# Interface mutations in a minibinder against an Enterobacterales heme-binding protein

## The starting interface

The starting design is a 76-residue minibinder that lays its second helix against a heme-binding protein from Enterobacterales. All structures and binding outcomes described here are computed, and none comes from an experiment.

Target sequence: MKRILLSTILLGSLVTTASAATGVLSQKNLPVELADKIAQSTLQACAKDGYNVAVTLVDRSGTPLLMKRMDNAGPHTVEASRMKAFTALTTKNATSNVMKGSQSNAGAANLRDIPGFLLLAGGVPVKMGDQVIGAVGVGGAPGGNFDEACAMAGLQSVENELNAS

Starting binder sequence: DRFRRRFSEEQREALIRIMERAMRRNGDPGDAEEAFEIMARRANGDPRRFADYAFDSNGFDDADRREFQEILRRRR

Computed backbone of the complex, before any changes:
């Protein structure tokens, strides 16, 4: 009598743990191709409203990846857009919120004096989940709220790329 | 930022108003406060350099230039 042949082929799962307990830090960073898509969509949104702006994208380190200036944007908009992007990156917050915090909180009032900071609206972090991977800054619209609206439209245009990770 | 602290808030607002007036005369709808902040930073505490940047901007007539220079000469 019989007999059941149980052939169990157990394929060993290769579990690769990439965890280096005390090794190096791995962080996501904004690539220039995605920064270019954000910049193009940001400029298109501002141009649709008749605004002449400059846009700057910085990576995770606060280093500029690109700057695009519309032909009729004032020369100050280049530096303004860079500083708004740097401020948004460093604070991990929209520069409109940093500005409000500096005006309503005595402990934050001196943020406006940090070299490279510009506490005017128009800077927005580029986020992937909870990570700030870069930032966008816009200068040249009639007010910083309009600069910020252009930046938000640019980020919305790449929402799927930012969520795919 | 020593140059920005040189001016009272009242002087700062007056300088921005003159700059806005000049920008609008030239058809520039941009933010005069943003332009002011960048030019003040470029001047790095030098009011002559600040005036040079502002007057190289569009739209200053002689009255605007005189008013702007008068405010720059005042101390806090």

On binder helix 2, E34 lies against target H76, A80, L120 and G139. It forms a salt bridge with target K84 and hydrogen bonds with H76 and the G140 backbone, close to the like charge of target D147. Binder E33 and E37 also rest on target L120, binder A35 meets target H76, and binder I38 covers target H76, E79 and A80.

Further along, binder R41 lies on target M83 and hydrogen-bonds to the target F117 backbone, while binder R42 pairs with target E79. In the loops, binder D31 contacts target P142 and G143, and binder R4 reaches target R112 and D113.

Each variant carries binder mutations made on the template, the best design at that point, which is initially the starting design.

## Helix 2 and the loop leading into it

For A35G/E37D/I38V, predicted binding suffers greatly. The variant cannot be placed reliably on the target, so the fate of its contacts with target H76, E79, A80 and L120 is unknown. Each mutation shortens a side chain and introduces a poorer helix former, which together may undermine helix 2.

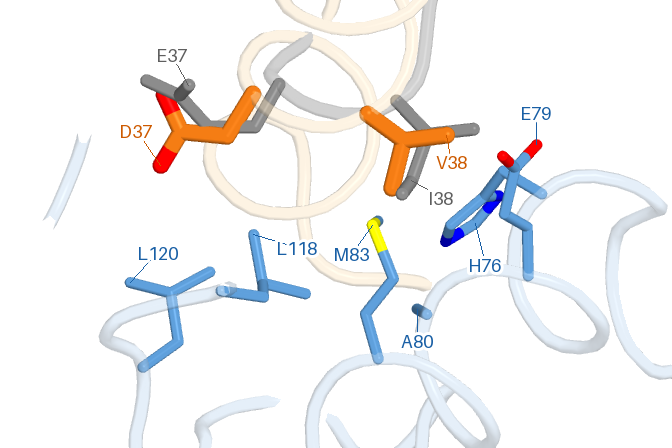
I38V and E37D are shown with target H76, E79, A80 and L120, with old side chains in gray, new ones in orange and target residues in blue. Each close-up shows one of several predicted models, with close polar atoms joined by dashes; the discussion ignores those that don't recur across predictions.

On this prediction, D31H/E34T/A35H would make binding much weaker. No dependable binding geometry emerges. Threonine lacks the charge and reach with which binder E34 engages target K84, and histidine at binder position 35 may crowd target H76, although neither effect is isolated.

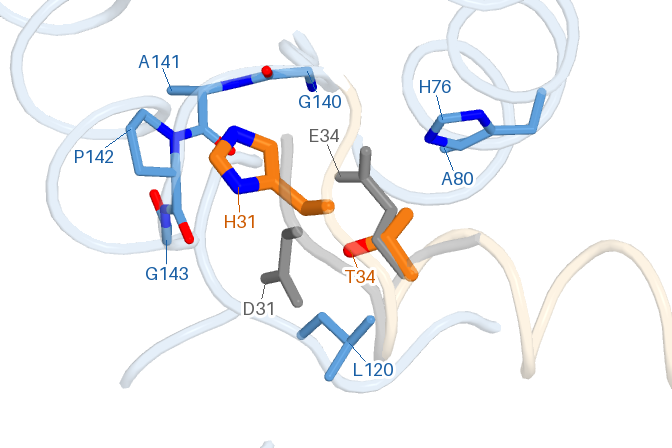
E34T and D31H are overlaid on the template's pose, beside target H76, A80, L120 and G140 to G143.

One would expect the P29Y/E33F/E34D variant to bind far more weakly than the template. Its position on the target is again uncertain. Aspartate keeps the charge of binder E34 but is one methylene shorter, so it may fail to span target K84 and G140. The new aromatic rings could also contribute.

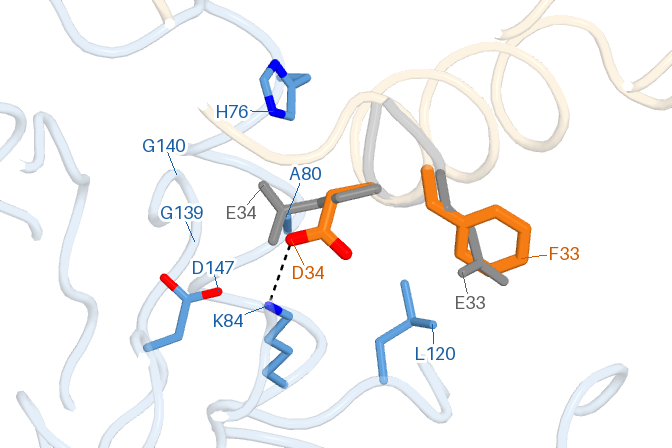
E34D and E33F are shown with target H76, K84, L120, G140 and D147.

With R4L/E37P/R41F, modelled binding falls sharply. Binder L4 gives up the arginine's hydrogen bond to the target R112 backbone and its salt bridge with D113. Binder F41 contacts target E79 in place of M83 and F117, and binder P37 meets target L118 in place of L120. Binder D31 and E33 also lose contacts, suggesting that proline, which lacks a backbone NH, distorts the helix.

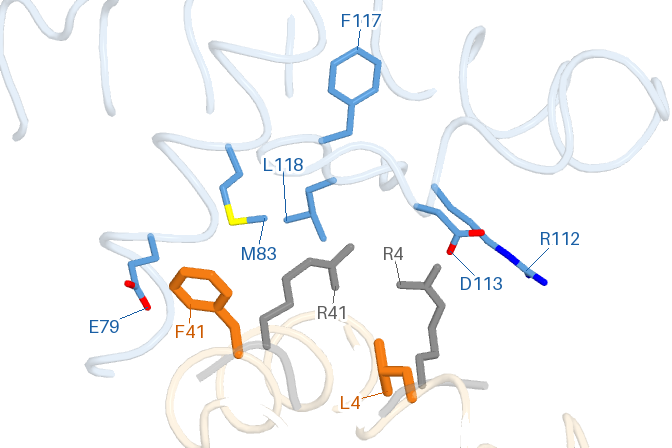
R41F and R4L are shown with target E79, M83, R112, D113 and F117.

G30V/E33R/R42V is predicted to weaken binding greatly. Binder V42 loses the salt bridge with target E79. Otherwise little changes: binder V30 still grazes the target G140–P142 loop, binder R33 stays on target L120, and binder P29 settles against target P142. Loss of a flexible glycine or charge reversal at position 33 may matter in ways these contacts do not show.

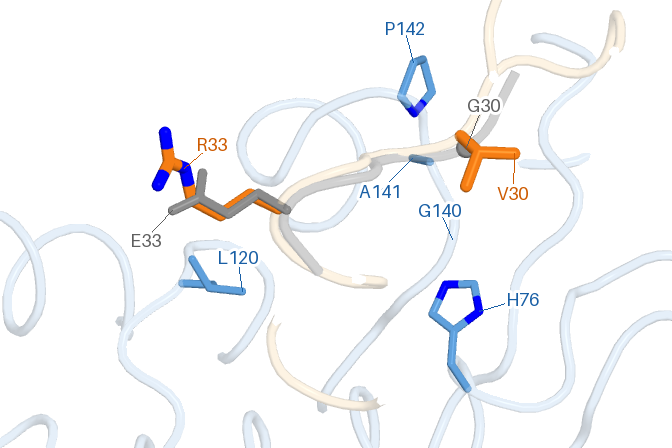
G30V and E33R are shown with target H76, L120 and G140 to P142.

The P29D/I38V/R41F variant is expected to bind more tightly than the template. Binder V38 retains the isoleucine's contacts with target H76, E79 and A80, and binder D29, like the proline, only brushes target P142. Binder F41 exchanges the hydrogen bond to target F117 for packing against G116 while staying on M83, whose thioether is a good partner for an aromatic ring. Binder R5 gains a salt bridge with target D113, and binder R4 eases away from the like charge of target R112.

No single mutation can be credited, but I38V and R41F are evidently compatible with this interface despite their earlier appearance in poor variants. All three mutations are carried forward in the new template.

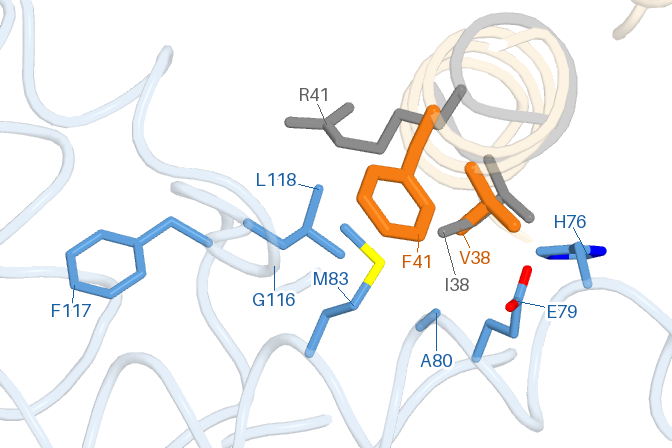
I38V and R41F are shown with target H76, E79, A80, M83, G116 and F117.

## The helix face against target H76, M83, K84 and L120

In the case of E33P/S57V, predicted binding deteriorates severely. Binder P33 no longer rests on target L120, and binder V57, in helix 3, loses the serine's faint contact with target P75. Added packing between binder D31 and target P142 does not compensate. Uncovering L120 is a plausible cost, as is a proline in helix 2.

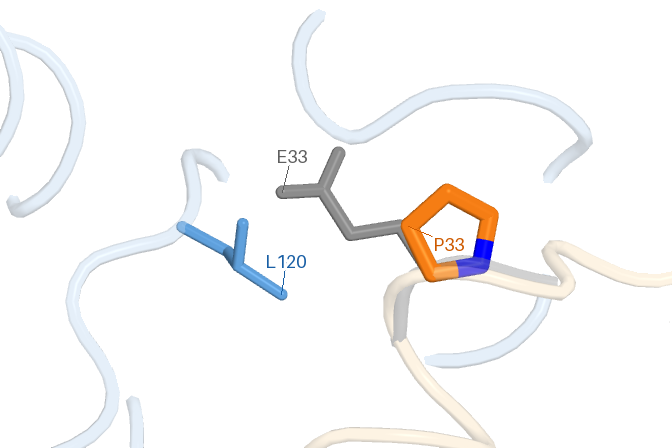
E33P is shown beside target L120.

By this calculation, D29S/E34D would leave binding much weaker. Binder S29 remains at the margin, near target A141 and P142. Binder D34 keeps the salt bridge with target K84 and stays near D147, but loses the hydrogen bonds to target H76 and G140 along with the glutamate's packing. Although binder E37 gains contact with target L120, the result suggests that charge alone is insufficient at position 34.

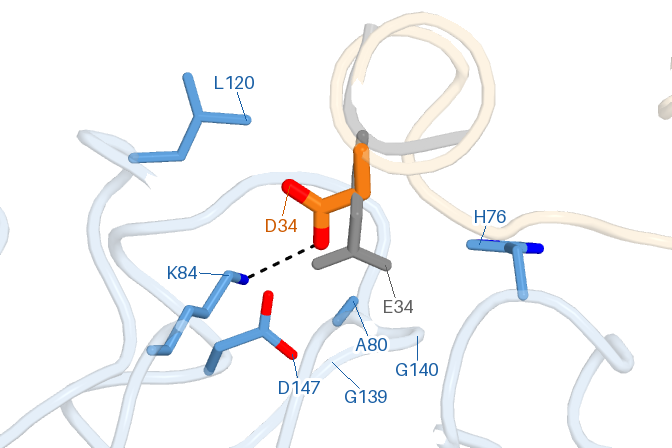
E34D is shown with target H76, A80, K84, L120, G140 and D147.

One would expect R4K/F41H to bind about as tightly as the template. Binder K4 loses the hydrogen bond to the target R112 backbone and only skims that residue. Binder H41 keeps target M83 but releases G116. A smaller ring thus appears adequate, and the hydrogen bond dispensable in this setting. Neither mutation is retained.

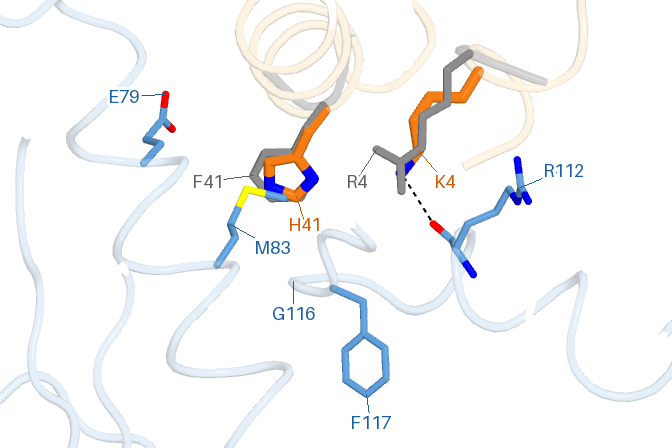
F41H and R4K are shown with target E79, M83, R112, G116 and F117.

For E34Q/A35Y, computed binding suffers heavily. Binder Q34 still fits against target A80, L120 and G139, but its link to K84 becomes a hydrogen bond without charge pairing, and its contacts with target H76 and G140 disappear. Binder Y35 remains on target H76 with much more bulk than alanine. Lost charge, crowding or both could be responsible.

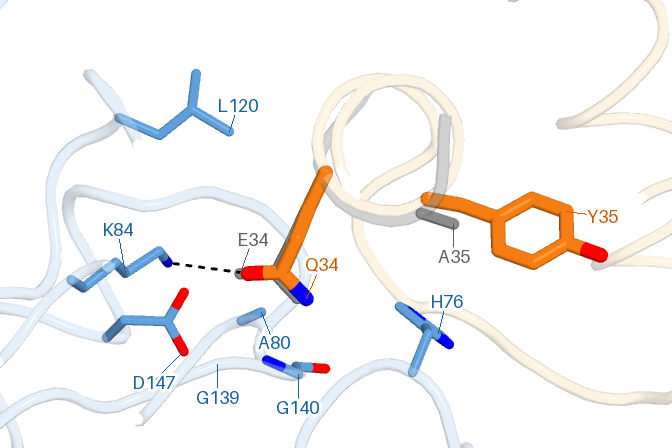
E34Q and A35Y are shown with target H76, A80, K84, L120 and G140.

On this prediction, E34I/A35K would make binding far weaker. The modelled complex is too uncertain for contacts to be assigned. Isoleucine offers no polar partner to target K84 or the G140 backbone, and lysine puts a long cation where alanine fitted against target H76.

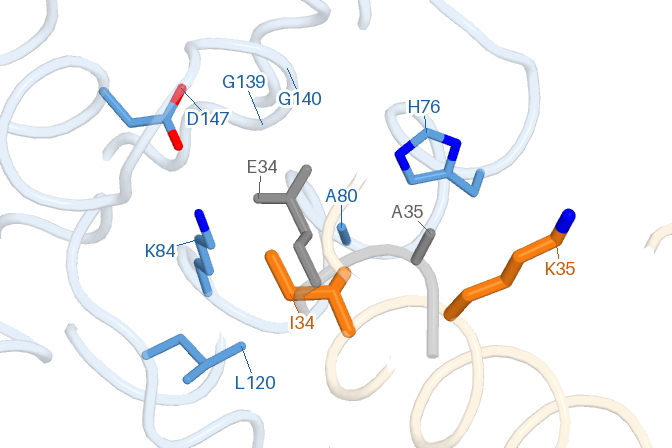
E34I and A35K are shown with target H76, K84, L120, G139 and G140.

The G30T/A35T/F41R variant is expected to bind more weakly than the template. Binder T30 gains packing against target H76 and G140, and binder T35 stays on H76. Restored binder R41 keeps target M83 and recovers the hydrogen bond to F117, but leaves G116. Meanwhile, binder R4 and R5 lose their polar links to target R112 and D113. These losses may outweigh the added contacts.

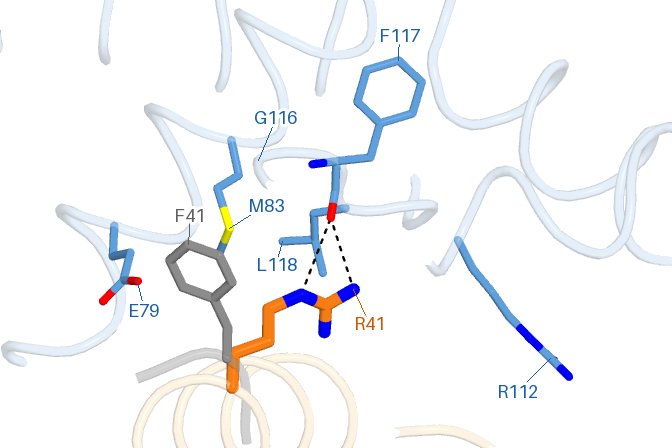
F41R is shown with target E79, M83, R112, G116, F117 and L118.

## Outlying loops and the contacts around target E79 and K84

With N58L/R75I, predicted binding improves. Both positions lie in binder loops, and neither holds a persistent contact with the target before or after mutation. At the interface, binder E34 loses its hydrogen bond and packing with target H76. The contacts do not explain the gain, which might arise within the binder's own fold. Both mutations join the template.

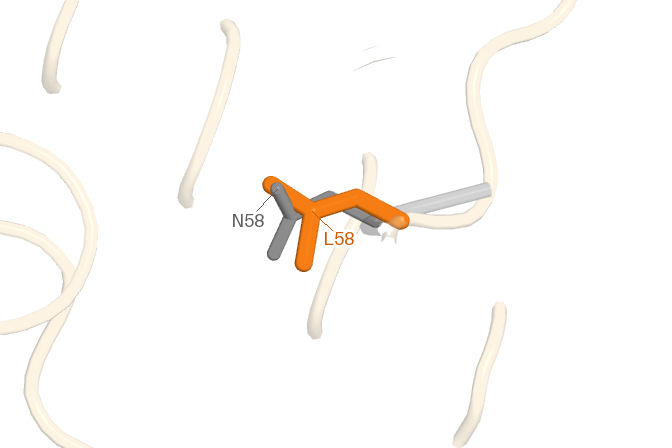
N58L is shown with no target residue near enough to be drawn.

As modelled, R2A/R42K would leave binding about the same. Binder position 2 has no lasting target contact in either form. Binder K42 keeps a positive charge but loses the arginine's packing and salt bridge with target E79, suggesting that this pair contributes little. The template is unchanged.

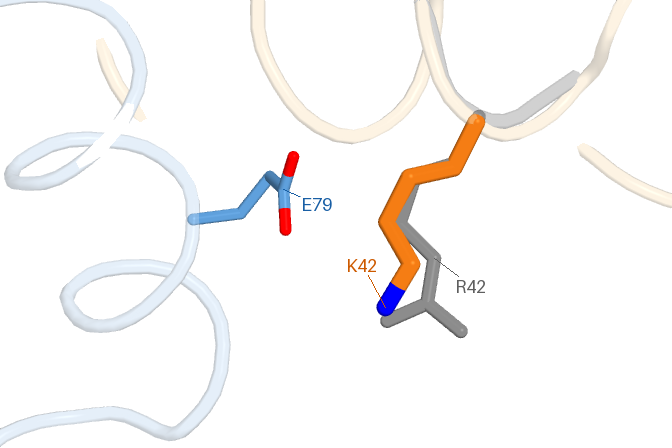
R42K is shown beside target E79.

One would expect M39L/R42K to bind roughly as tightly as the template. Binder L39, like the methionine, makes only glancing contact with target H76. Binder K42 again disengages from target E79, and binder R4 approaches the like charge of target R112, without evident net cost. These mutations are not carried forward.

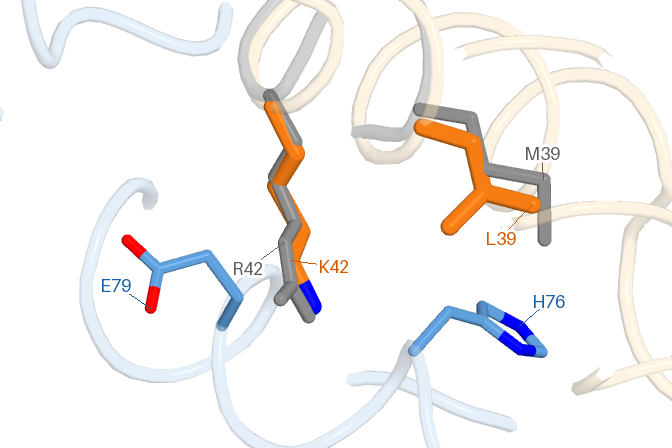
R42K and M39L are shown with target H76 and E79.

For G30P/R42K/S57D, predicted binding declines. Binder P30 withdraws from target G140 and A141, while neighbouring binder D31 loses its backbone hydrogen bond with A141 and approaches the like charge of target D147. Binder D57 and D29 gain packing on target P75 and P142, respectively, and binder K42 loses target E79. Because R42K is tolerated in other variants, a proline-induced shift of the loop is a likelier cause, though S57D is not excluded.

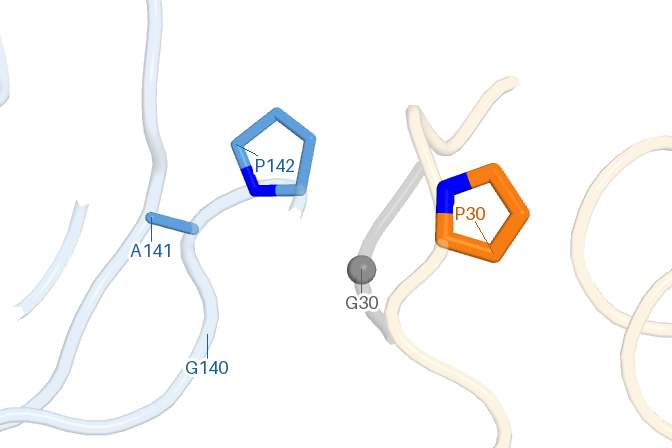
G30P is shown with target G140, A141 and P142.

E34Q/R42S is predicted to make binding weaker. Binder Q34 preserves packing on target A80, L120 and G139, but trades the K84 salt bridge for a hydrogen bond and loses the bond to the G140 backbone. Binder S42 scarcely reaches target E79. New packing of binder M39 on target H76 and binder S57 on target P75 does not make up the difference. Since the R42K variants show that E79 can be released at little cost, E34Q is the more probable cause.

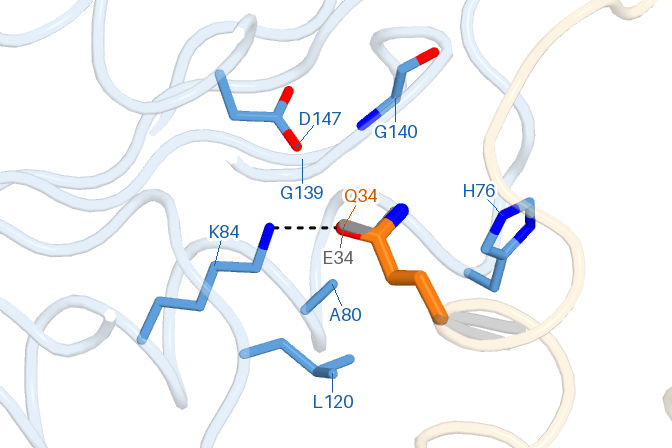
E34Q is shown with target A80, K84, L120, G139, G140 and D147.

## The interface as a whole

The best design is P29D/I38V/R41F/N58L/R75I. It is predicted to bind far better than the starting design, and its interface is modelled with confidence.

Final binder sequence: DRFRRRFSEEQREALIRIMERAMRRNGDDGDAEEAFEVMAFRANGDPRRFADYAFDSLGFDDADRREFQEILRRIR

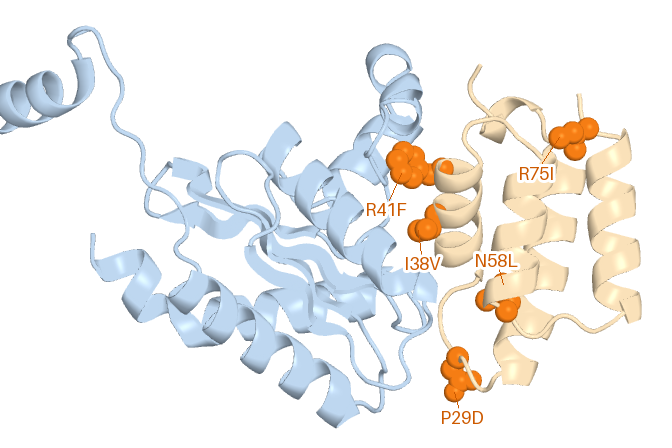
The final complex is shown with the target in pale blue, the binder in pale orange and side chains that differ from the start as orange spheres.

The predictions favor an intact helix 2 with glutamate at binder position 34. This side chain has the length to lie along target A80, L120 and G139 and reach the G140 backbone, and the charge to pair with K84. Every variant with aspartate, glutamine, threonine or isoleucine there fares worse, although each also carries other mutations.

Around it, the favored binder has E33 on target L120, E37 on target L118, a small A35 against target H76, and a compact hydrophobic V38 over target H76, E79 and A80. A ring at binder position 41 appears to suit target M83, and in the final design F41 also contacts target E79, P115 and G116. In the loops, binder D31 bonds backbone to backbone with target A141, binder R4 bonds to the target R112 backbone, and binder R5 engages target N110 and D113. Lysine appears acceptable at binder positions 4 and 42.

With the same caution about combined mutations, the predictions argue against proline at binder positions 33 and 37, against replacing G30, E33 or A35, and most consistently against shortening or neutralizing E34.